Designing a minibinder against a HigA family antidote protein

The target is a HigA family addiction module antidote protein from Alphaproteobacteria.

Target sequence: MSEHTTDNPSCIHPGILLLEEFLKPLGISQNRLARDIDVPVSRIAAIVAGQRAITADTAMRLSAYFDTKPELWMKLQAAYEIAVLRTGDWPRIEARIRPYEPVDEPQPARREGEAQMPQVDDFRVTAVS

Starting binder sequence: HLSAEEQKEIIFREYVALLPEFPPETAETILEIMEFRKRKVPDPKILLEAIATLFDIYRKAMQ

A model of the two together, with the target as the first chain:
């Protein structure tokens, strides 16, 4: 089964890769994996089904077992989470974000050129700088 | 006449040549998984099937 439970082919849950690229080719059952890395089999089943994230704890256990870097699993998980957002609500959310802009420090009192003589209405600025 | 290790190396190199079709971060991830597979899977036929599956997964994700 090449597709996983998300129904979105652009979102690759790391559990599908665990199943298809690690467990199946090495002939390792989910029950054996769970036993050998000391986690409940329900955790492995949920990860493989795309229902549960790979946490750092699980990534460390998988990496010790398979002799891979834990960063592999964390990168796969991070890429999945970003992909889910991008194919979902992110475009709408992004429109509400105000990107960082460098701060141009305005002069206090805001009277450059105009602050010839301060107006008496310059109630805030004469205090400040 | 090719040993299993020579066959695996040919398979590996042929698929590495396909990596530029993916974004760089994706290609790095695919390569890391390919390197694991080459180290841990002795049978070149199983290696080929696993790598081909890996590429199919990522190609579908890009469509």
């Amino acid at each position: 089964m090449s597709e996983h439970t998300t129904d979105n082919p652009s979102c690759i849950h790391p559990g599908i890769l665990l199943l298809e690229e690690f467990l199946k080719p090495l002939g390792i059952s989910q029950n054996r994996l769970a036993r050998d890395i000391d986690v409940p089999v329900s955790r492995i089943a949920a990860i493989v089904a795309g229902q549960r994230a790979i946490t750092a704890d699980t990534a460390m256990r998988l990496s010790a077992y398979f002799d891979t870097k834990p960063e592999l699993w964390m990168k796969l998980q991070a890429a999945y989470e970003i992909a889910v957002l991008r194919t979902g609500d992110w475009p709408r959310i992004e429109a509400r974000i105000r990107p960082y802009e460098p701060v141009d420090e305005p002069q206090p009192a805001r009277r450059e050129g105009e602050a010839q003589m301060p107006q008496v209405d310059d109630f805030r600025v004469t205090a400040v700088s | 006449h090719l040993s299993a290790e020579e066959q695996k190396e040919i398979i590996f190199r042929e698929y590495v040549a396909l990596l530029p079709e993916f974004p760089p971060e994706t290609a790095e991830t695919i390569l890391e998984i390919m390197e694991f597979r080459k180290r841990k899977v002795p049978d070149p036929k199983i290696l080929l099937e696993a790598i081909a599956t890996l590429f199919d997964i990522y190609r579908k994700a890009m469509q």

All structures and outcomes here are computed predictions, untested by experiment.

The first candidate changes Thr29 to Lys in helix 2 of the starting binder, which serves as the baseline. The threonine rests against the target's Leu76. Predicted binding is weaker, and the binder cannot be placed reliably on the target. A long, charged side chain may be a poor neighbour for that leucine.

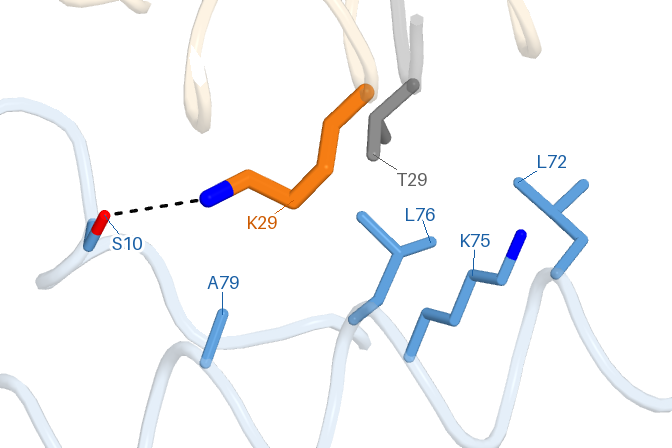
Thr29 to Lys near target Leu72, Lys75 and Leu76, with the old side chain in gray, the new one in orange and target residues in blue. These views use one predicted model apiece and draw its polar contacts as dashes; the text goes by what most predictions agree on, which may be fewer bonds.

The second candidate combines Glu32 to Asp with Ile33 to Thr. Both original residues touch target Leu72; the glutamate also forms a salt bridge with target Lys75, and the isoleucine meets target Glu21. The result is a large predicted loss, with no dependable bound structure. Both replacements remove hydrocarbon, which may leave the leucine poorly covered.

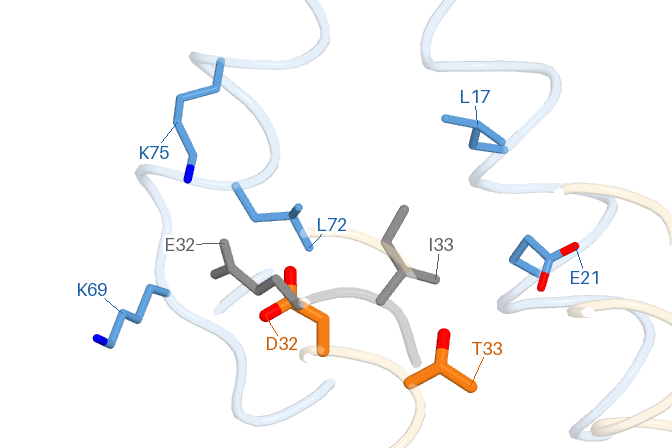
Glu32 to Asp and Ile33 to Thr, overlaid on the baseline's pose, near target Glu21, Leu72 and Lys75.

In helix 3, Ile51 to Met comes with Ile57 to Val. Ile51 only grazes target Glu21, whereas Ile57 lies against target Ile12, Leu17 and Glu20. The pair is expected to reduce affinity. The new contacts are uncertain, but valine may be too short to fill that largely hydrophobic patch.

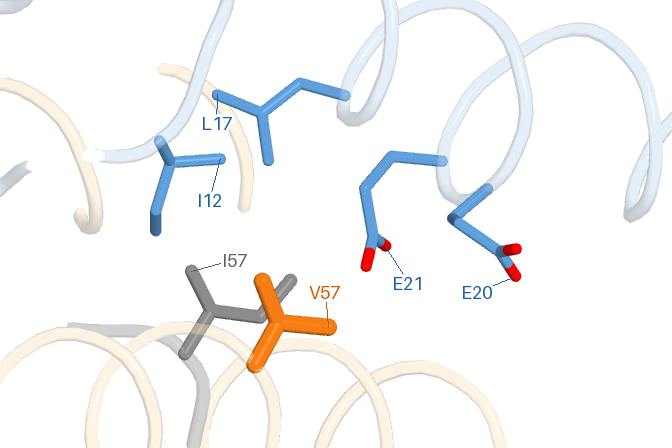
Ile57 to Val beside target Ile12, Leu17, Glu20 and Glu21.

Glu32 to Gln alters only the binder residue that touches target Leu72 and pairs with target Lys75. This gives a predicted loss and leaves the binding position unresolved. Glutamine is about the same size as glutamate but neutral, so the negative charge probably matters here.

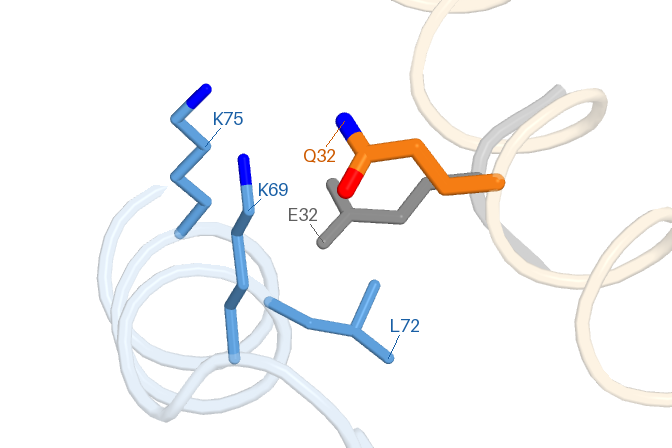
Glu32 to Gln with target Lys69, Leu72 and Lys75.

The next candidate changes that same salt-bridging residue, Glu32 to Leu, along with Leu54 to Tyr. Leu54 sits against target Glu21 and makes a backbone hydrogen bond to it. Predicted binding is weaker, and no trustworthy complex emerges. Leucine cannot form the salt bridge and tyrosine may crowd its site, so either could be responsible.

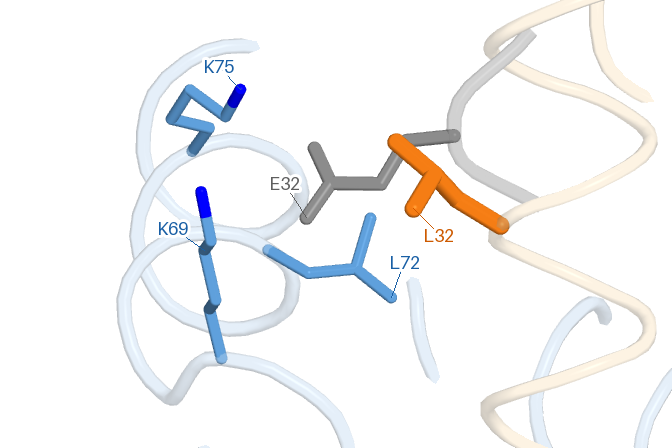
Glu32 to Leu, superimposed on the baseline's pose, near target Lys69, Leu72 and Lys75.

Leu54 to Met and Tyr58 to Arg lie a turn apart in helix 3, where the leucine meets target Glu21 and the tyrosine covers target Ile12 and Leu17. A predicted loss follows. Although the bound arrangement is uncertain, charged arginine seems a poorer match than an aromatic ring for two aliphatic side chains.

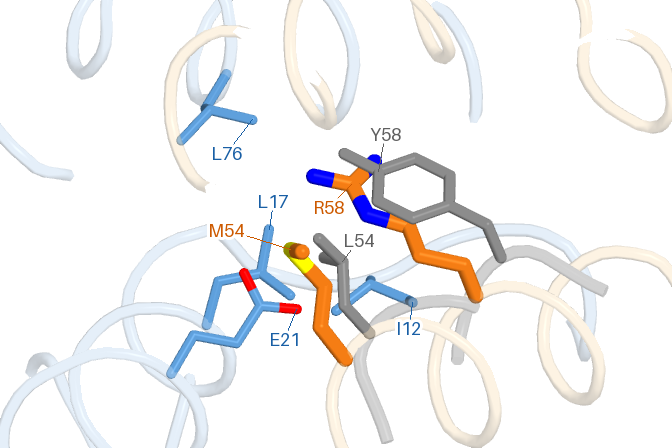
Leu54 to Met and Tyr58 to Arg among target Ile12, Leu17, Glu21 and Leu76.

Another candidate joins Phe36 to Asp with Leu54 to Phe. Phe36 nestles among target Phe22, Phe66 and Thr68, while Leu54 contacts target Glu21. Predicted binding is much weaker, with no reliable placement. Putting a carboxylate into an aromatic cluster is a likely cause, though the added bulk at position 54 could contribute.

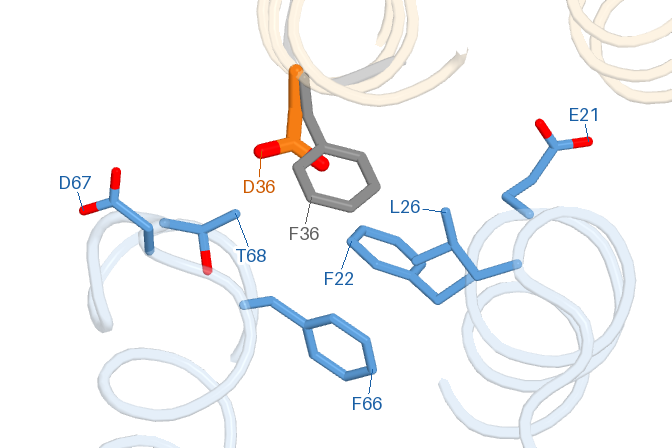
Phe36 to Asp, overlaid on the baseline's pose, near target Phe22, Leu26, Phe66 and Thr68.

Arg13 to Lys in helix 1 is paired with Lys38 to Leu in helix 2. Neither original residue keeps a consistent contact with the target. The outcome is a large predicted gain, and both replacements enter the baseline. The new residues also stay off the target, so contacts do not explain the result. Leucine favors helices and might steady the binder's fold, but the two effects cannot be separated.

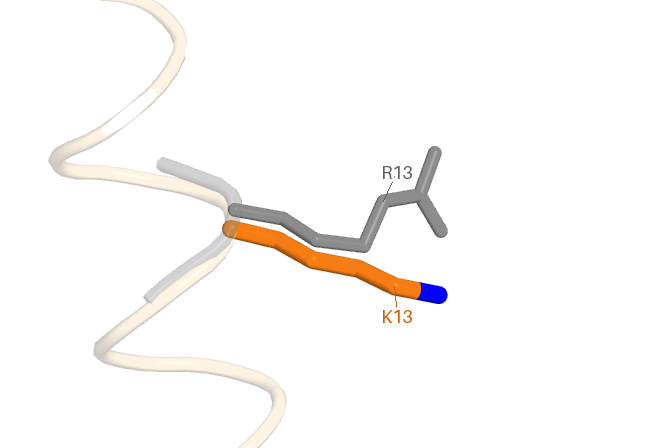
Arg13 to Lys, with no target residue near enough to draw.

On this baseline, Leu18 to Lys is tried with Ile51 to Met. Leu18, in helix 1, has no lasting target contact, and Ile51 just brushes target Glu21. The combination is expected to reduce affinity. Neither new side chain engages the target, and the cost may lie in the binder's own hydrophobic packing.

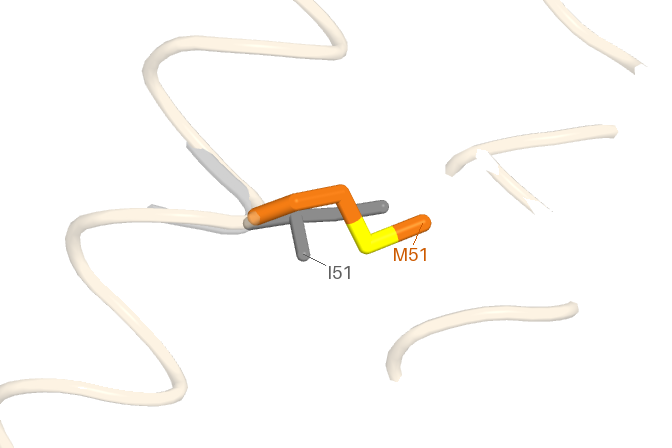
Ile51 to Met, with no target residue within drawing range.

Thr53 to Tyr and Tyr58 to Ile come next. The threonine lightly touches target Glu20 and Glu21, and Tyr58 lies over target Ile12 and Leu17. The predicted loss is large, and the complex is poorly defined. Isoleucine may not cover the patch as the ring does, or the new tyrosine may crowd the two glutamates.

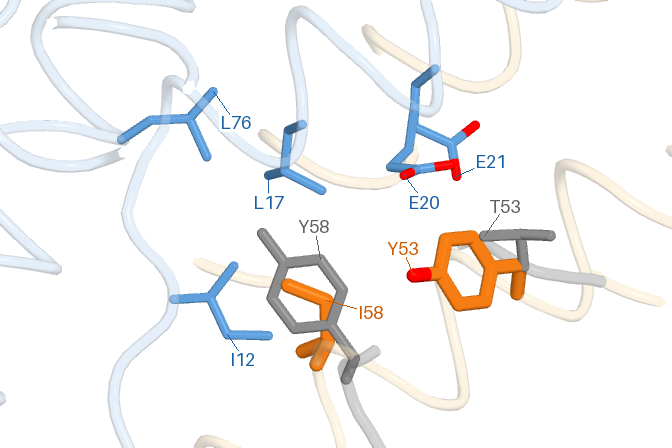
Thr53 to Tyr and Tyr58 to Ile near target Ile12, Leu17, Glu20 and Glu21.

Arg37 to Lys is combined with Ile57 to Val. The arginine touches target Glu21 and Pro25, forming a salt bridge with the glutamate and a hydrogen bond to its backbone. Ile57 here contacts target Ile12 and Leu17. Predicted binding is far weaker. Lysine keeps the glutamate interactions but loses the proline, and valine reaches only target Ile12. Binder Ile33, Ile46 and Ala61 also lose touch with target Glu21, Pro25 and Ser10, respectively, suggesting that the interface loosens broadly.

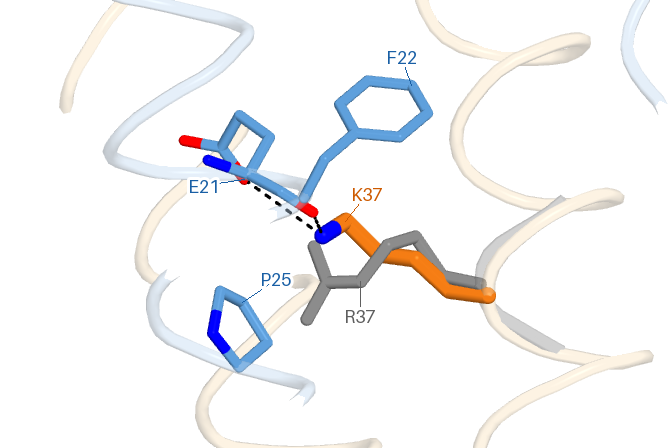
Arg37 to Lys beside target Glu21, Phe22 and Pro25.

The following candidate carries Leu38 to Asp and Tyr58 to Phe. Leu38 makes no regular target contact, while Tyr58 rests on target Ile12 and Leu17. Together they bring a predicted loss. Phenylalanine retains both contacts, so suspicion falls on aspartate, a poor helix former, although the missing tyrosine hydroxyl cannot be ruled out.

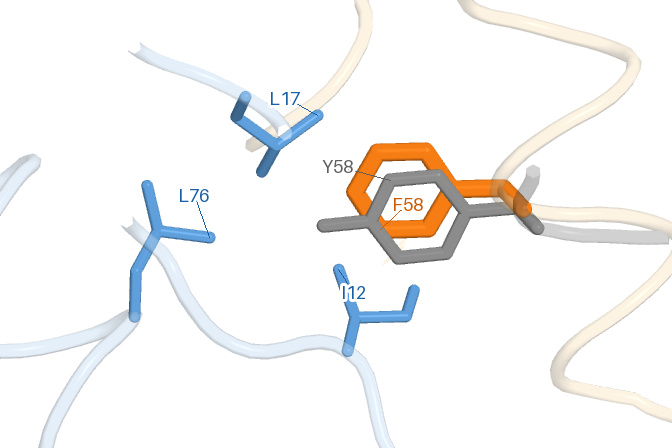
Tyr58 to Phe with target Ile12, Leu17 and Leu76.

Arg39 to Met accompanies Ala61 to Ser. The arginine donates a hydrogen bond to the backbone of target Asp67, and the alanine touches target loop residues Ser10 and Ile12. Predicted binding is stronger, making this candidate the baseline. Serine keeps the alanine's contacts, while methionine has no persistent partner on the target. The hydrogen bond may be worth less than the cost of immobilizing an arginine and stripping water from it.

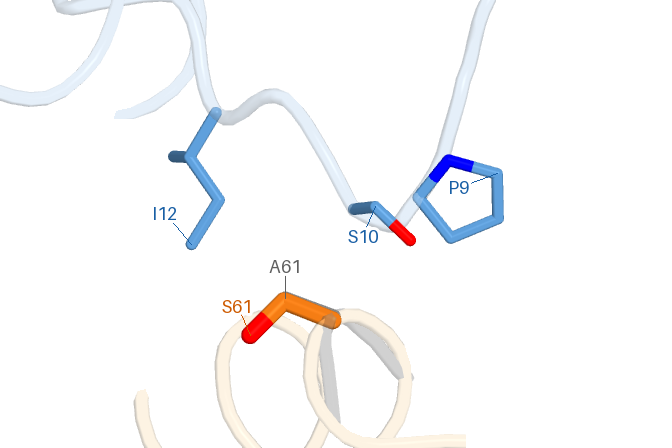
Ala61 to Ser next to target Pro9, Ser10 and Ile12.

Met39 to Arg reverts the methionine, which sits clear of the target, and leaves binder Ser61 in place. This is expected to reduce affinity sharply. The hydrogen bond to the backbone of target Asp67 returns, showing that an added contact need not help. Methionine is the favored residue of the two, perhaps because it brings no charge to the edge of the interface.

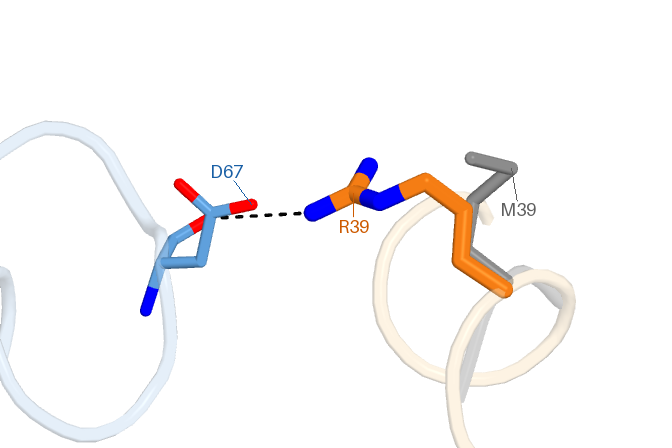
Met39 to Arg beside target Asp67.

Arg37 to Ser shortens a helix 2 side chain that, in this baseline, leans on target Glu21 and forms a salt bridge with it. The replacement is expected to enhance affinity greatly and is carried forward. Serine hardly reaches the glutamate, so its contacts do not account for the gain. A small residue may let the neighbouring hydrophobic side chains settle more easily than a long, charged one does.

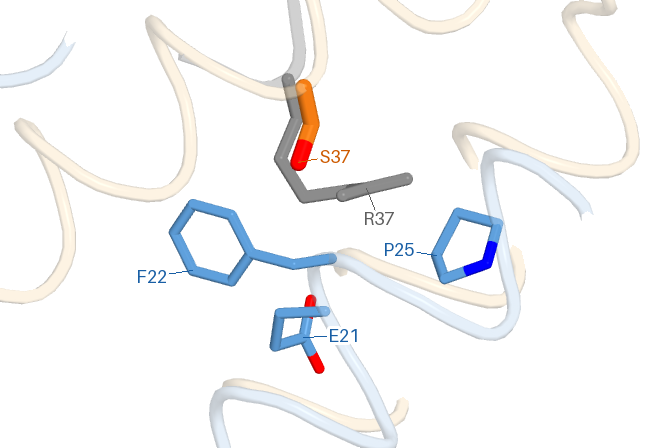
Arg37 to Ser with target Glu21, Phe22 and Pro25.

Ser61 to Ala removes the hydroxyl from the binder residue touching target Ser10 and Ile12. Predicted binding is essentially unchanged, and the baseline keeps serine. Alanine makes the same contacts, which supports crediting the earlier paired gain to Arg39 to Met.

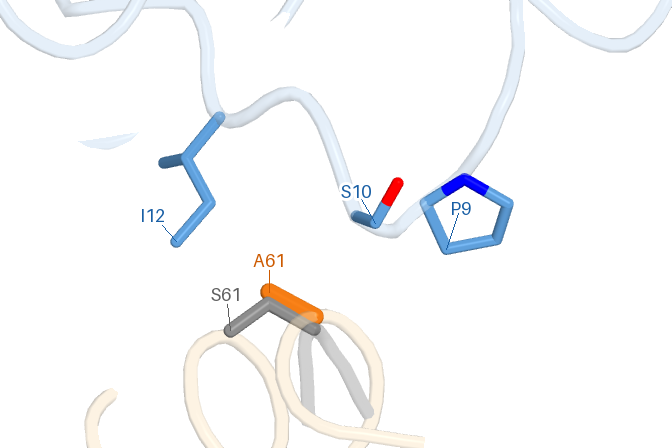
Ser61 to Ala near target Pro9, Ser10 and Ile12.

Glu32 to Asp now appears alone, at the residue that touches target Leu72 and bridges to target Lys75. Expected affinity stays about level, so glutamate remains. Aspartate keeps the salt bridge but loses the leucine, while binder Thr29 picks up a contact with target Leu76. Charge appears to matter more than length here. That points to Ile33 to Thr as the main problem in the second candidate, although the baseline differs.

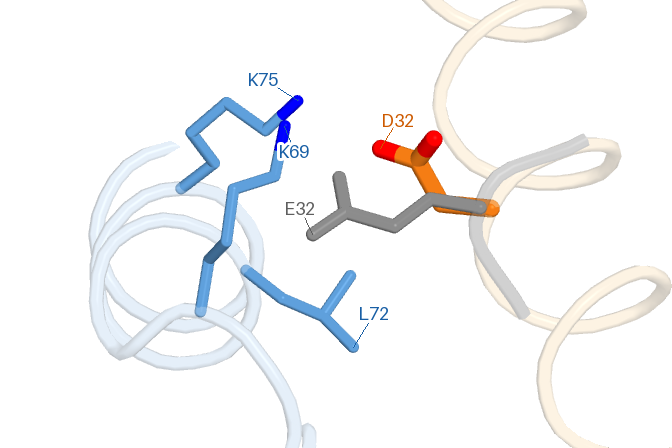
Glu32 to Asp beside target Lys69, Leu72 and Lys75.

Ile46 to Val trims a helix 3 residue that sits on target Pro25. There is no appreciable predicted change, and isoleucine is retained. Valine still reaches the proline, so either branched hydrophobic side chain seems sufficient.

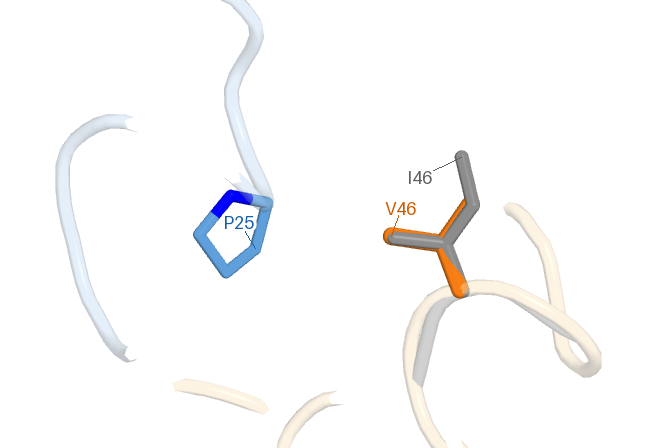
Ile46 to Val against target Pro25.

The best design overall carries Arg13 to Lys, Arg37 to Ser, Lys38 to Leu, Arg39 to Met and Ala61 to Ser. Its predicted binding is much stronger than the starting binder's, and its interface is modelled with confidence.

Final binder sequence: HLSAEEQKEIIFKEYVALLPEFPPETAETILEIMEFSLMKVPDPKILLEAIATLFDIYRKSMQ

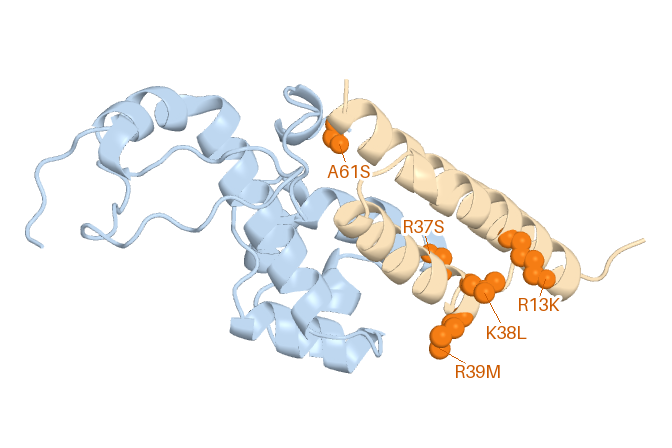
The whole final complex, with the target in pale blue, the binder in pale orange and side chains that differ from the start as orange spheres.

Against this target, the predictions favor a mostly hydrophobic face on binder helices 2 and 3. On helix 2, aromatic Phe36 sits among target Phe22, Leu26, Phe66 and Thr68, Ile33 meets target Glu21 and Leu72, and Glu or Asp at position 32 pairs with target Lys75. On helix 3, Leu54 lies against target Glu21, while Ile57 and Tyr58 cover target Ile12 and Leu17. Ile or Val serves at binder position 46, and Ala or Ser at 61.

Around that face of the binder, the predictions prefer small Ser at 37 and neutral Met at 39 to arginine, despite arginine's polar contacts, and they favor Lys13 and Leu38 as a pair. They argue against lysine at 29 and against neutralizing position 32. Polar residues at 33 or 36, aspartate at 38, aromatic bulk at 54, a shorter side chain at 57 and loss of the ring at 58 also accompany predicted losses, though each is seen only alongside another replacement.